# A nanobody against the cell shape determination protein CcmA

An aspartate stood out at this site on CcmA, its negative charge carried on a loop just beyond a strand rich in isoleucine and leucine.

Target sequence: MAEDKISILLSDVSIEGDLVEKDKIIVDAKISGDIKADDIEAHSNSSITGNITSKNAALGGKLKGNVNSDKIKIQKTAEIEGVLSQKTLAIEEGAKLKIKTETIK

Starting nanobody sequence: QVQLQESGGGLVQPGGSLRLSCAASGFTIIDSVMSWVRQAPGEGREWVSSIGRSDDRTYYADSVKGRFTIARDNVKNTLYLLMDSLKSDDTAVYYCARHDGGVRPASWGQGTQVTVSS

Backbone model:
Amino acid sequence: MAEDKISILLSDVSIEGDLVEKDKIIVDAKISGDIKADDIEAHSNSSITGNITSKNAALGGKLKGNVNSDKIKIQKTAEIEGVLSQKTLAIEEGAKLKIKTETIK
Amino acid sequence: QVQLQESGGGLVQPGGSLRLSCAASGFTIIDSVMSWVRQAPGEGREWVSSIGRSDDRTYYADSVKGRFTIARDNVKNTLYLLMDSLKSDDTAVYYCARHDGGVRPASWGQGTQVTVSS
Repeated sequence: MAEDKISILLSDVSIEGDLVEKDKIIVDAKISGDIKADDIEAHSNSSITGNITSKNAALGGKLKGNVNSDKIKIQKTAEIEGVLSQKTLAIEEGAKLKIKTETIK
Repeated sequence: QVQLQESGGGLVQPGGSLRLSCAASGFTIIDSVMSWVRQAPGEGREWVSSIGRSDDRTYYADSVKGRFTIARDNVKNTLYLLMDSLKSDDTAVYYCARHDGGVRPASWGQGTQVTVSS
């Protein structure tokens, strides 16, 4: 129980520094730093400055930085600036993007 | 001291409904971010839902969105998870968790078993 592999970072959190989690990080908070996990869900009130490395990234908030993920889903509420490197990319109508995309093997 | 005690689990048919309760003591529930997390046999823990301080926002995993509702009763100091349209994939032990501003939840309940079976 005490060694849970899920980080849930909501409005009661503001972090300066890097986050590494094995399984999943859920964010609706302000993060300055890099994030690494298997799965990352950034909700509409999140604000991330830094780079994301994951297997899956669902992005619904503000992001300034690069994303290296096997699968990236950009949700309609997202505002993203940076380079996205992915195997697959899905973008919902409504997202605001200043991005370059690079398909990785 | 902080304590969380879940109840309301049980056996239910697919399509059925349950309401889980998490009675809280040692803190005022409206002042904390609260979550429901579940664990099926042989699986890792899966986030289900969260509710922000002062009920400012609710959050749901895609797998439960539209079917589950998180709520709390601040007079009874109790968190709820209302589960509708239950599926066999919802079978798990459900845990209530309290956040205190850290990266991970600070306190957990003992869990309540939900079994969805025909």

Every structure here was computed and every binding outcome inferred from those structures, with nothing measured. Numbering runs sequentially along each chain and follows no antibody scheme.

The aspartate, target D12, was met by binder V33, R53 and G101. Binder W47 and H99 lay against target I8 on the strand, while binder R104 formed a salt bridge with target E21. Each mutant was made from the best binder so far, called the template.

## CDR3 and the target's first strand

The V33->W + H99->M + V103->S mutant had lower predicted affinity than the starting template. Binder V33 had rested on target L10 and D12, H99 on target I8, and V103 on target L9. The mutant could not be placed reliably. Crowding by tryptophan or loss of nonpolar surface might have been responsible, but the effects could not be separated.

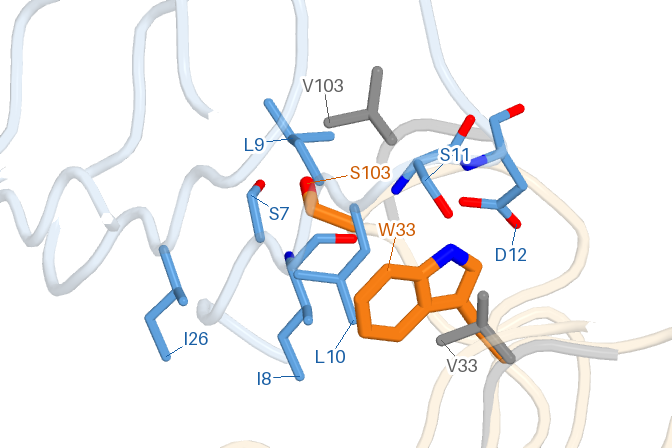
V103->S and V33->W laid onto the earlier pose near target L9, L10 and D12, with old side chains gray, new ones orange and target residues blue. These views use one predicted model apiece and draw its polar contacts as dashes; a bond that most other predictions lack is treated as absent in the text.

With G102->Q + V103->Y, the binder's modelled hold tightened, and this mutant became the template. Where valine had met only target L9, binder Y103 reached target L9, V13 and I15 and made a backbone hydrogen bond with target I8. Binder Q102, like the glycine, only grazed the surface. Binder Y59 also gained a hydrogen bond to target D12, and binder P105 settled against target I8. The aromatic ring plausibly covered the hydrophobic patch better, though neither mutation was tested alone.

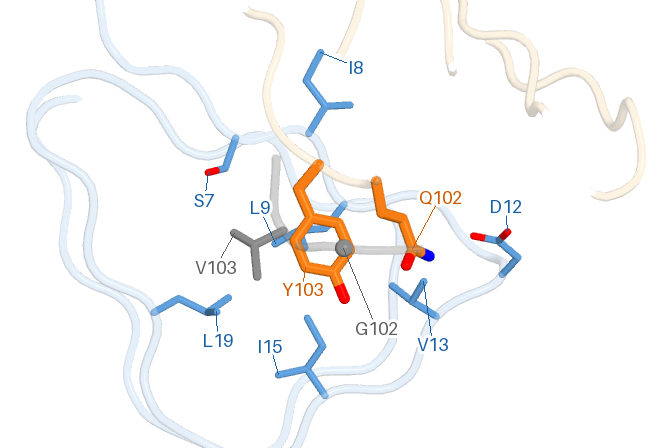
V103->Y and G102->Q beside target I8, L9, V13 and I15.

The binder was next modified through Y59->V + Y103->F + P105->G, and its predicted affinity fell sharply. No dependable pose emerged. Valine could not reproduce the hydrogen bond from binder Y59 to target D12 and offered less surface to target L10. Phenylalanine removed the hydroxyl at 103, and glycine removed the ring that had touched target I8. Any of these might have contributed.

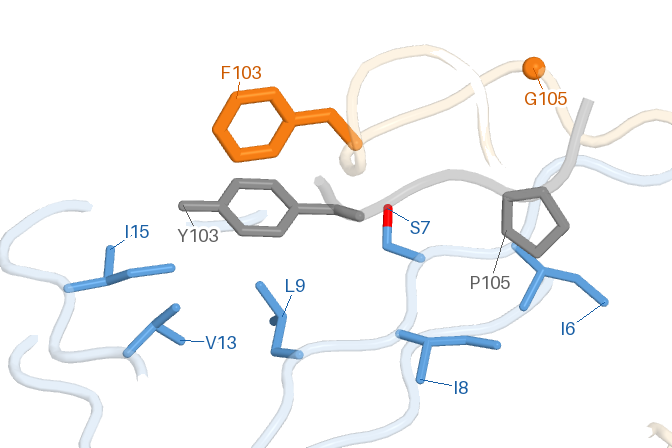
Y103->F and P105->G overlaid on the earlier pose, with target I8, L9, V13 and I15.

With S50->G + Y59->A + Y103->F, the binder was predicted to bind far less tightly, and its placement was uncertain. Binder S50 and Y59 had both rested on target L10, so trimming them may have uncovered that leucine while also forfeiting the bond to target D12. Binder F103 kept a ring for the patch around target L9, but its own effect remained unknown.

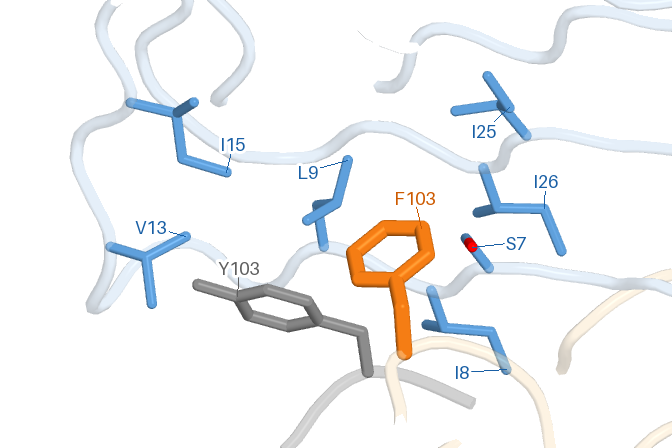
Y103->F superimposed on the earlier pose near target L9, V13 and I15.

Computed affinity for the S35->N + S50->V + R104->K mutant was far below the template's. Binder S35 had brushed target I8, S50 had touched target L10, and R104 had paired with target E21. Lysine kept the positive charge with a shorter reach, while both serines gave way to larger groups. Crowding was possible, but there was no trustworthy pose to show it.

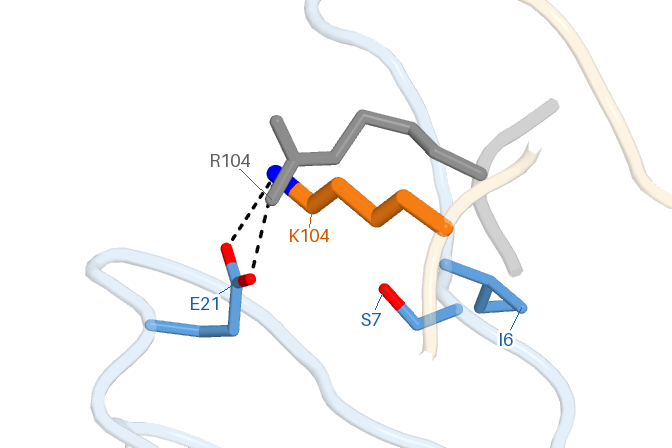
R104->K with target I6, S7 and E21.

With P105->L, the predicted hold on the target tightened, and the mutation was carried forward. Proline had touched only target I8, whereas leucine lay against both I6 and I8 and formed a backbone hydrogen bond with target I6. Proline lacks an amide hydrogen and pairs poorly with a strand, so leucine probably helped through both backbone and side chain. Elsewhere, binder R45 moved from target D4 to M1, and binder E46 came near the similarly charged target E41.

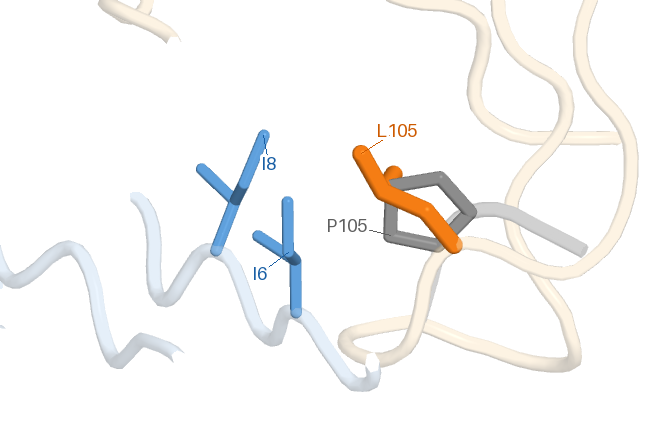
P105->L beside target I6 and I8.

## CDR2, CDR3 and the target's acidic residues

Through I30->N + G52->K + A106->D, the binder's computed affinity rose, giving a new template. Binder G52 had made no lasting contact, but lysine lay along target L10 and formed a salt bridge with target D12. A hydrocarbon stem with a positive tip suited that pair of residues. Binder R57 also bridged to target D12, and at target E41 a backbone hydrogen bond involving binder W47 replaced the close approach of binder E46. Binder positions 30 and 106 stayed out of steady contact, making K52 the likeliest contributor, though an unproven one.

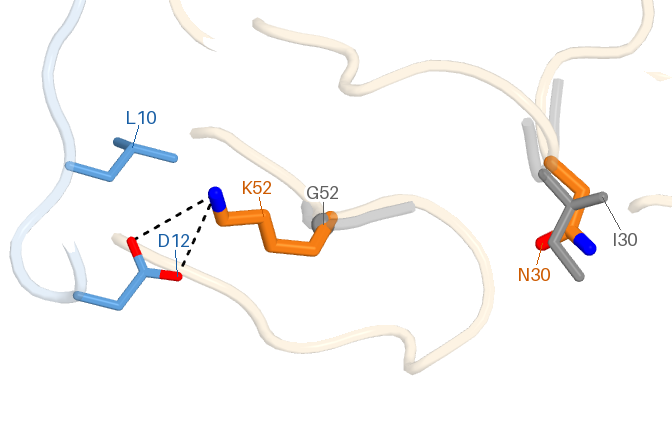
G52->K and I30->N, with target L10 and D12.

With R57->H + Q102->Y + Y103->V, the binder appeared in the predictions to bind less tightly. Binder H57 lost the salt bridge to target D12, and Y102 merely skimmed target I8, as glutamine had. Binder V103 kept the backbone bond to target I8 and touched target S7 and L9, but no longer reached V13 or I15. The backbone bond therefore did not require tyrosine, whose likely value lay in its reach.

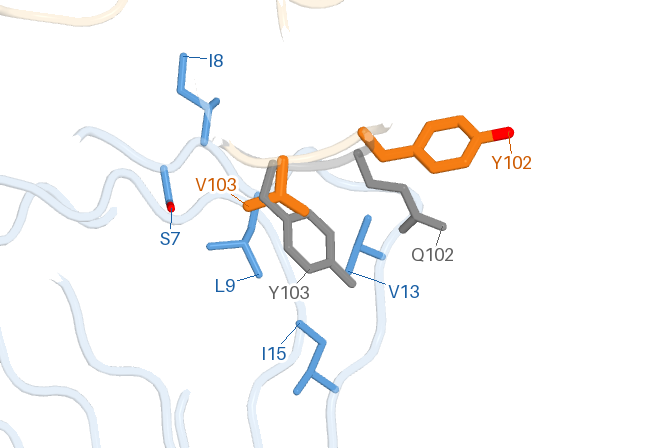
Y103->V and Q102->Y near target S7, I8, L9, V13 and I15.

The R57->K + H99->L mutant's expected affinity was lower than the template's. Binder K57, although still positive, did not keep the salt bridge with target D12. Binder L99, although hydrophobic, did not keep histidine's contact with target I8. Suitable chemistry had not guaranteed a contact, and either loss might have mattered.

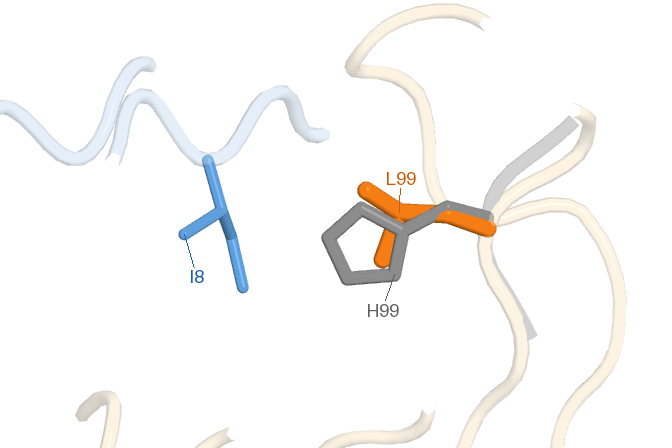
H99->L beside target I8.

With G101->N, the modelled hold was essentially unchanged, and the template was kept. Binder G101 no longer made its original backbone bond to target D12, and asparagine found no steady partner either, which fitted the neutral result.

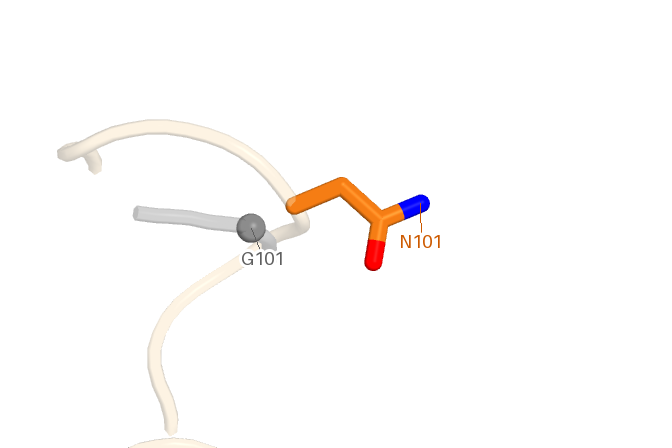
G101->N, with no target residue near enough to draw.

The binder was then altered through Q102->V + R104->H, and its predicted affinity fell. Binder position 102 remained marginal, grazing target I8 and V13. Histidine, shorter than arginine and mostly uncharged, replaced the salt bridge to target E21 with glancing contacts. Binder R45 also slipped off target I6, and binder Y103 off target V13. The missing charge pair was a reasonable explanation, though it was not isolated.

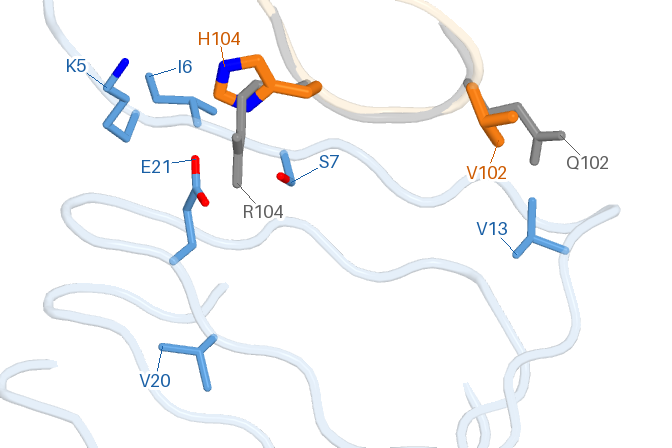
R104->H and Q102->V, with target I6, S7, V13 and E21.

## Around the target's I6, I8 and L10

With S32->Y + Y103->V + L105->P, the binder was computed to bind less tightly. Binder position 32 had no steady contact before or after. The other mutations restored starting residues: valine gave up target V13 and I15, and proline kept target I8 but lost both packing and backbone pairing with target I6. A new contact between binder D62 and target S44 evidently did not compensate, and binder E46 again approached target E41.

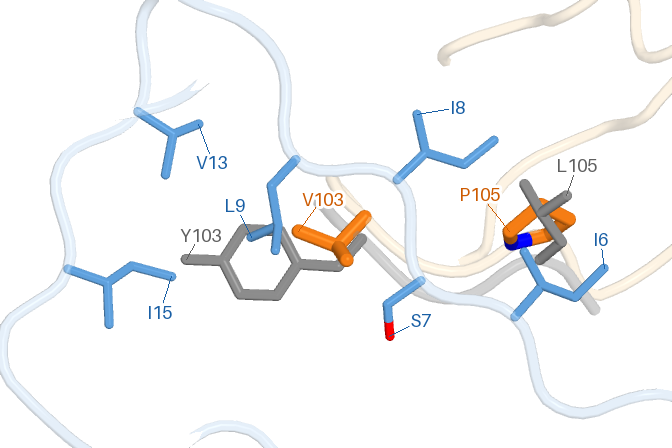
Y103->V and L105->P along target I6, I8, L9, V13 and I15.

Predicted affinity for the S50->R mutant was far lower than for the template. The binder's small serine had sat against target L10, and with arginine no reliable pose was found. Although target D12 lay nearby as a possible partner for a positive charge, this single mutation suggested that there was too little room for a long side chain.

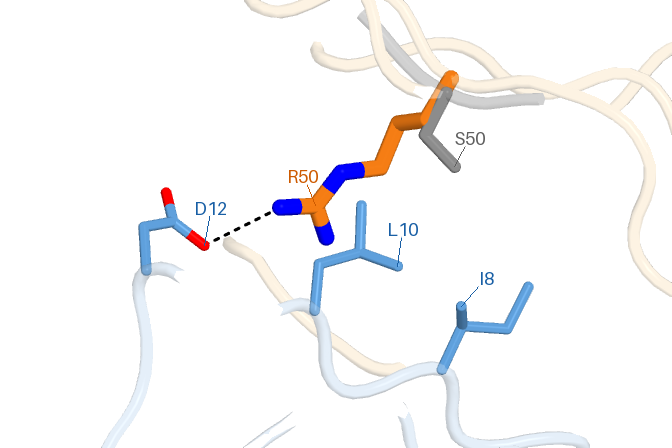
S50->R near target I8, L10 and D12.

With Y103->W + L105->F, the computed hold loosened greatly. The backbone bonds survived, and binder F105 still lay on target I6 and I8. Binder W103 kept target L9 and I15 but lost V13, while binder H99 left target I8. These modest changes did not fully explain so large a drop; perhaps the bigger rings fitted the strand less snugly.

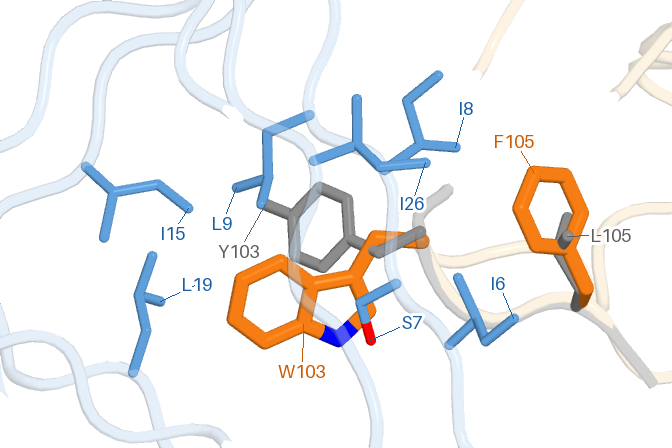
Y103->W and L105->F beside target I6, I8, L9 and I15.

When the binder was modified through H99->F alone, its expected affinity fell. Phenylalanine rested on target I8 just as histidine had, so the contacts offered no explanation. Histidine's smaller, polar ring may have suited its surroundings better, in keeping with the losses in mutants carrying methionine or leucine here.

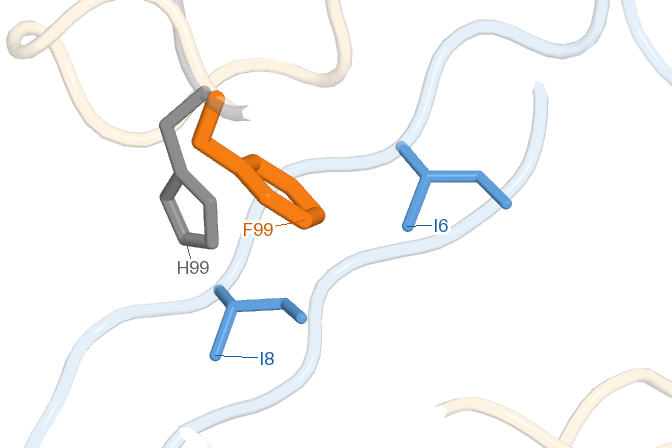
H99->F with target I6 and I8.

With Y59->L + Y103->K, the binder was predicted to bind much less tightly, and it could not be positioned with confidence. Leucine lacked the hydroxyl with which binder Y59 could bond to target D12. Lysine put a charge where a ring had covered target L9, V13 and I15. Both were plausible costs.

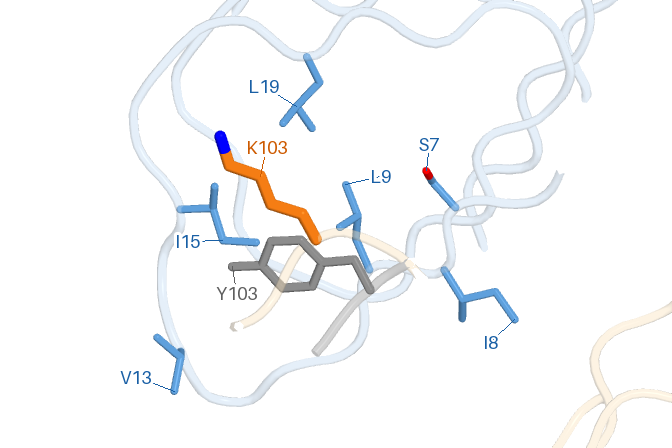
Y103->K near target L9, V13 and I15.

## CDR1 and the neighbouring loops

The D31->N mutant's computed affinity was about the same as that of the template, which stayed in place. Neither aspartate nor asparagine at this binder position touched the target steadily, so the charge seemed to matter little.

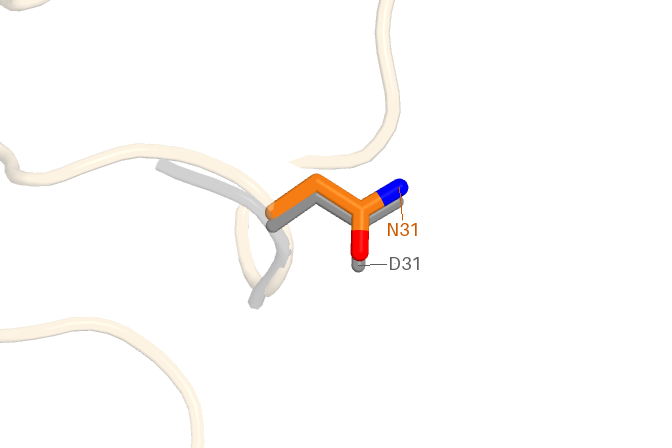
D31->N, with no target residue within drawing distance.

With S35->R + K52->F, the predicted hold loosened drastically, leaving no credible pose. Phenylalanine might still have covered target L10, but it could not replace the salt bridge from binder K52 to target D12. Arginine brought bulk and charge to where binder S35 had lightly touched target I8. Either mutation could have been enough.

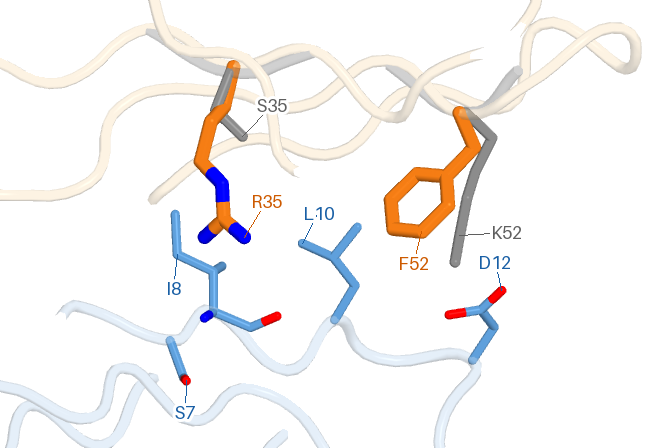
K52->F and S35->R laid onto the earlier pose, with target I8, L10 and D12.

The binder was changed through D100->G, and its modelled affinity held roughly steady, so the template was retained. Neither residue had a lasting target contact. The salt bridge from binder R57 to target D12 disappeared without evident cost, which cautioned against blaming that bridge alone for the earlier losses in R57 mutants.

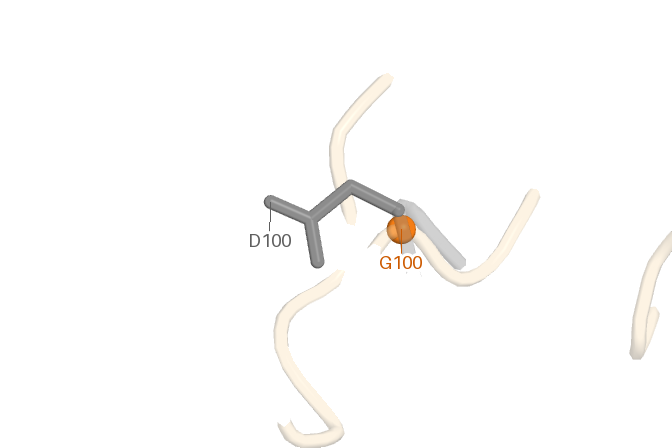
D100->G, with no target residue close enough to show.

## The interface as a whole

The best design carried I30->N + G52->K + G102->Q + V103->Y + P105->L + A106->D. It was predicted to bind far better than the starting nanobody, with moderate confidence in the modelled interface.

Final sequence: QVQLQESGGGLVQPGGSLRLSCAASGFTINDSVMSWVRQAPGEGREWVSSIKRSDDRTYYADSVKGRFTIARDNVKNTLYLLMDSLKSDDTAVYYCARHDGQYRLDSWGQGTQVTVSS

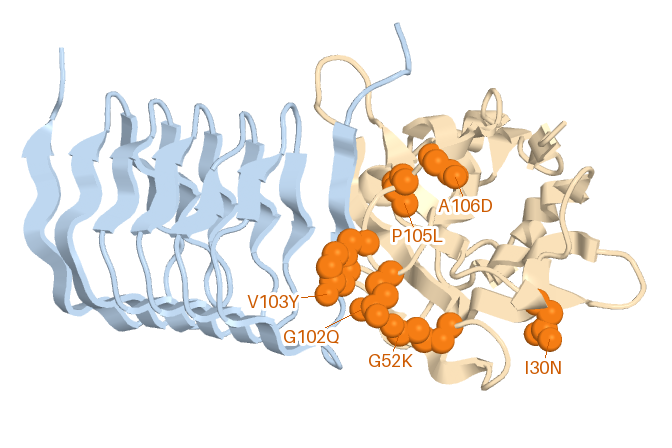
The whole final complex, with the target pale blue, the binder pale orange and side chains that differ from the start as orange spheres.

The predictions favored a CDR3 that paired its backbone with target I6 and I8 and covered the hydrophobic side chains nearby. That meant tyrosine at binder position 103, reaching target L9, V13 and I15, and leucine at 105, lying over target I6 and I8. Histidine was preferred at binder position 99, and binder R104 supplied a long positive side chain for target E21. The binder's framework residues R45, W47 and W108 added packing along the strand but were never varied.

Around target L10 and D12, the favored binder had a small serine at 50, with lysine at 52 and tyrosine at 59, each offering nonpolar surface to the leucine and a polar tip to the aspartate. Support for the latter two came only from combined mutations. The salt bridge from binder R57 looked dispensable, and binder positions 31, 100 and 101 tolerated the changes tried.

The predictions disfavored arginine at binder position 50, phenylalanine at 99, proline at 105, and enlarging 103 and 105 together. Combinations that enlarged binder S35, or replaced binder K52, Y59, Y103 or R104, also fared worse.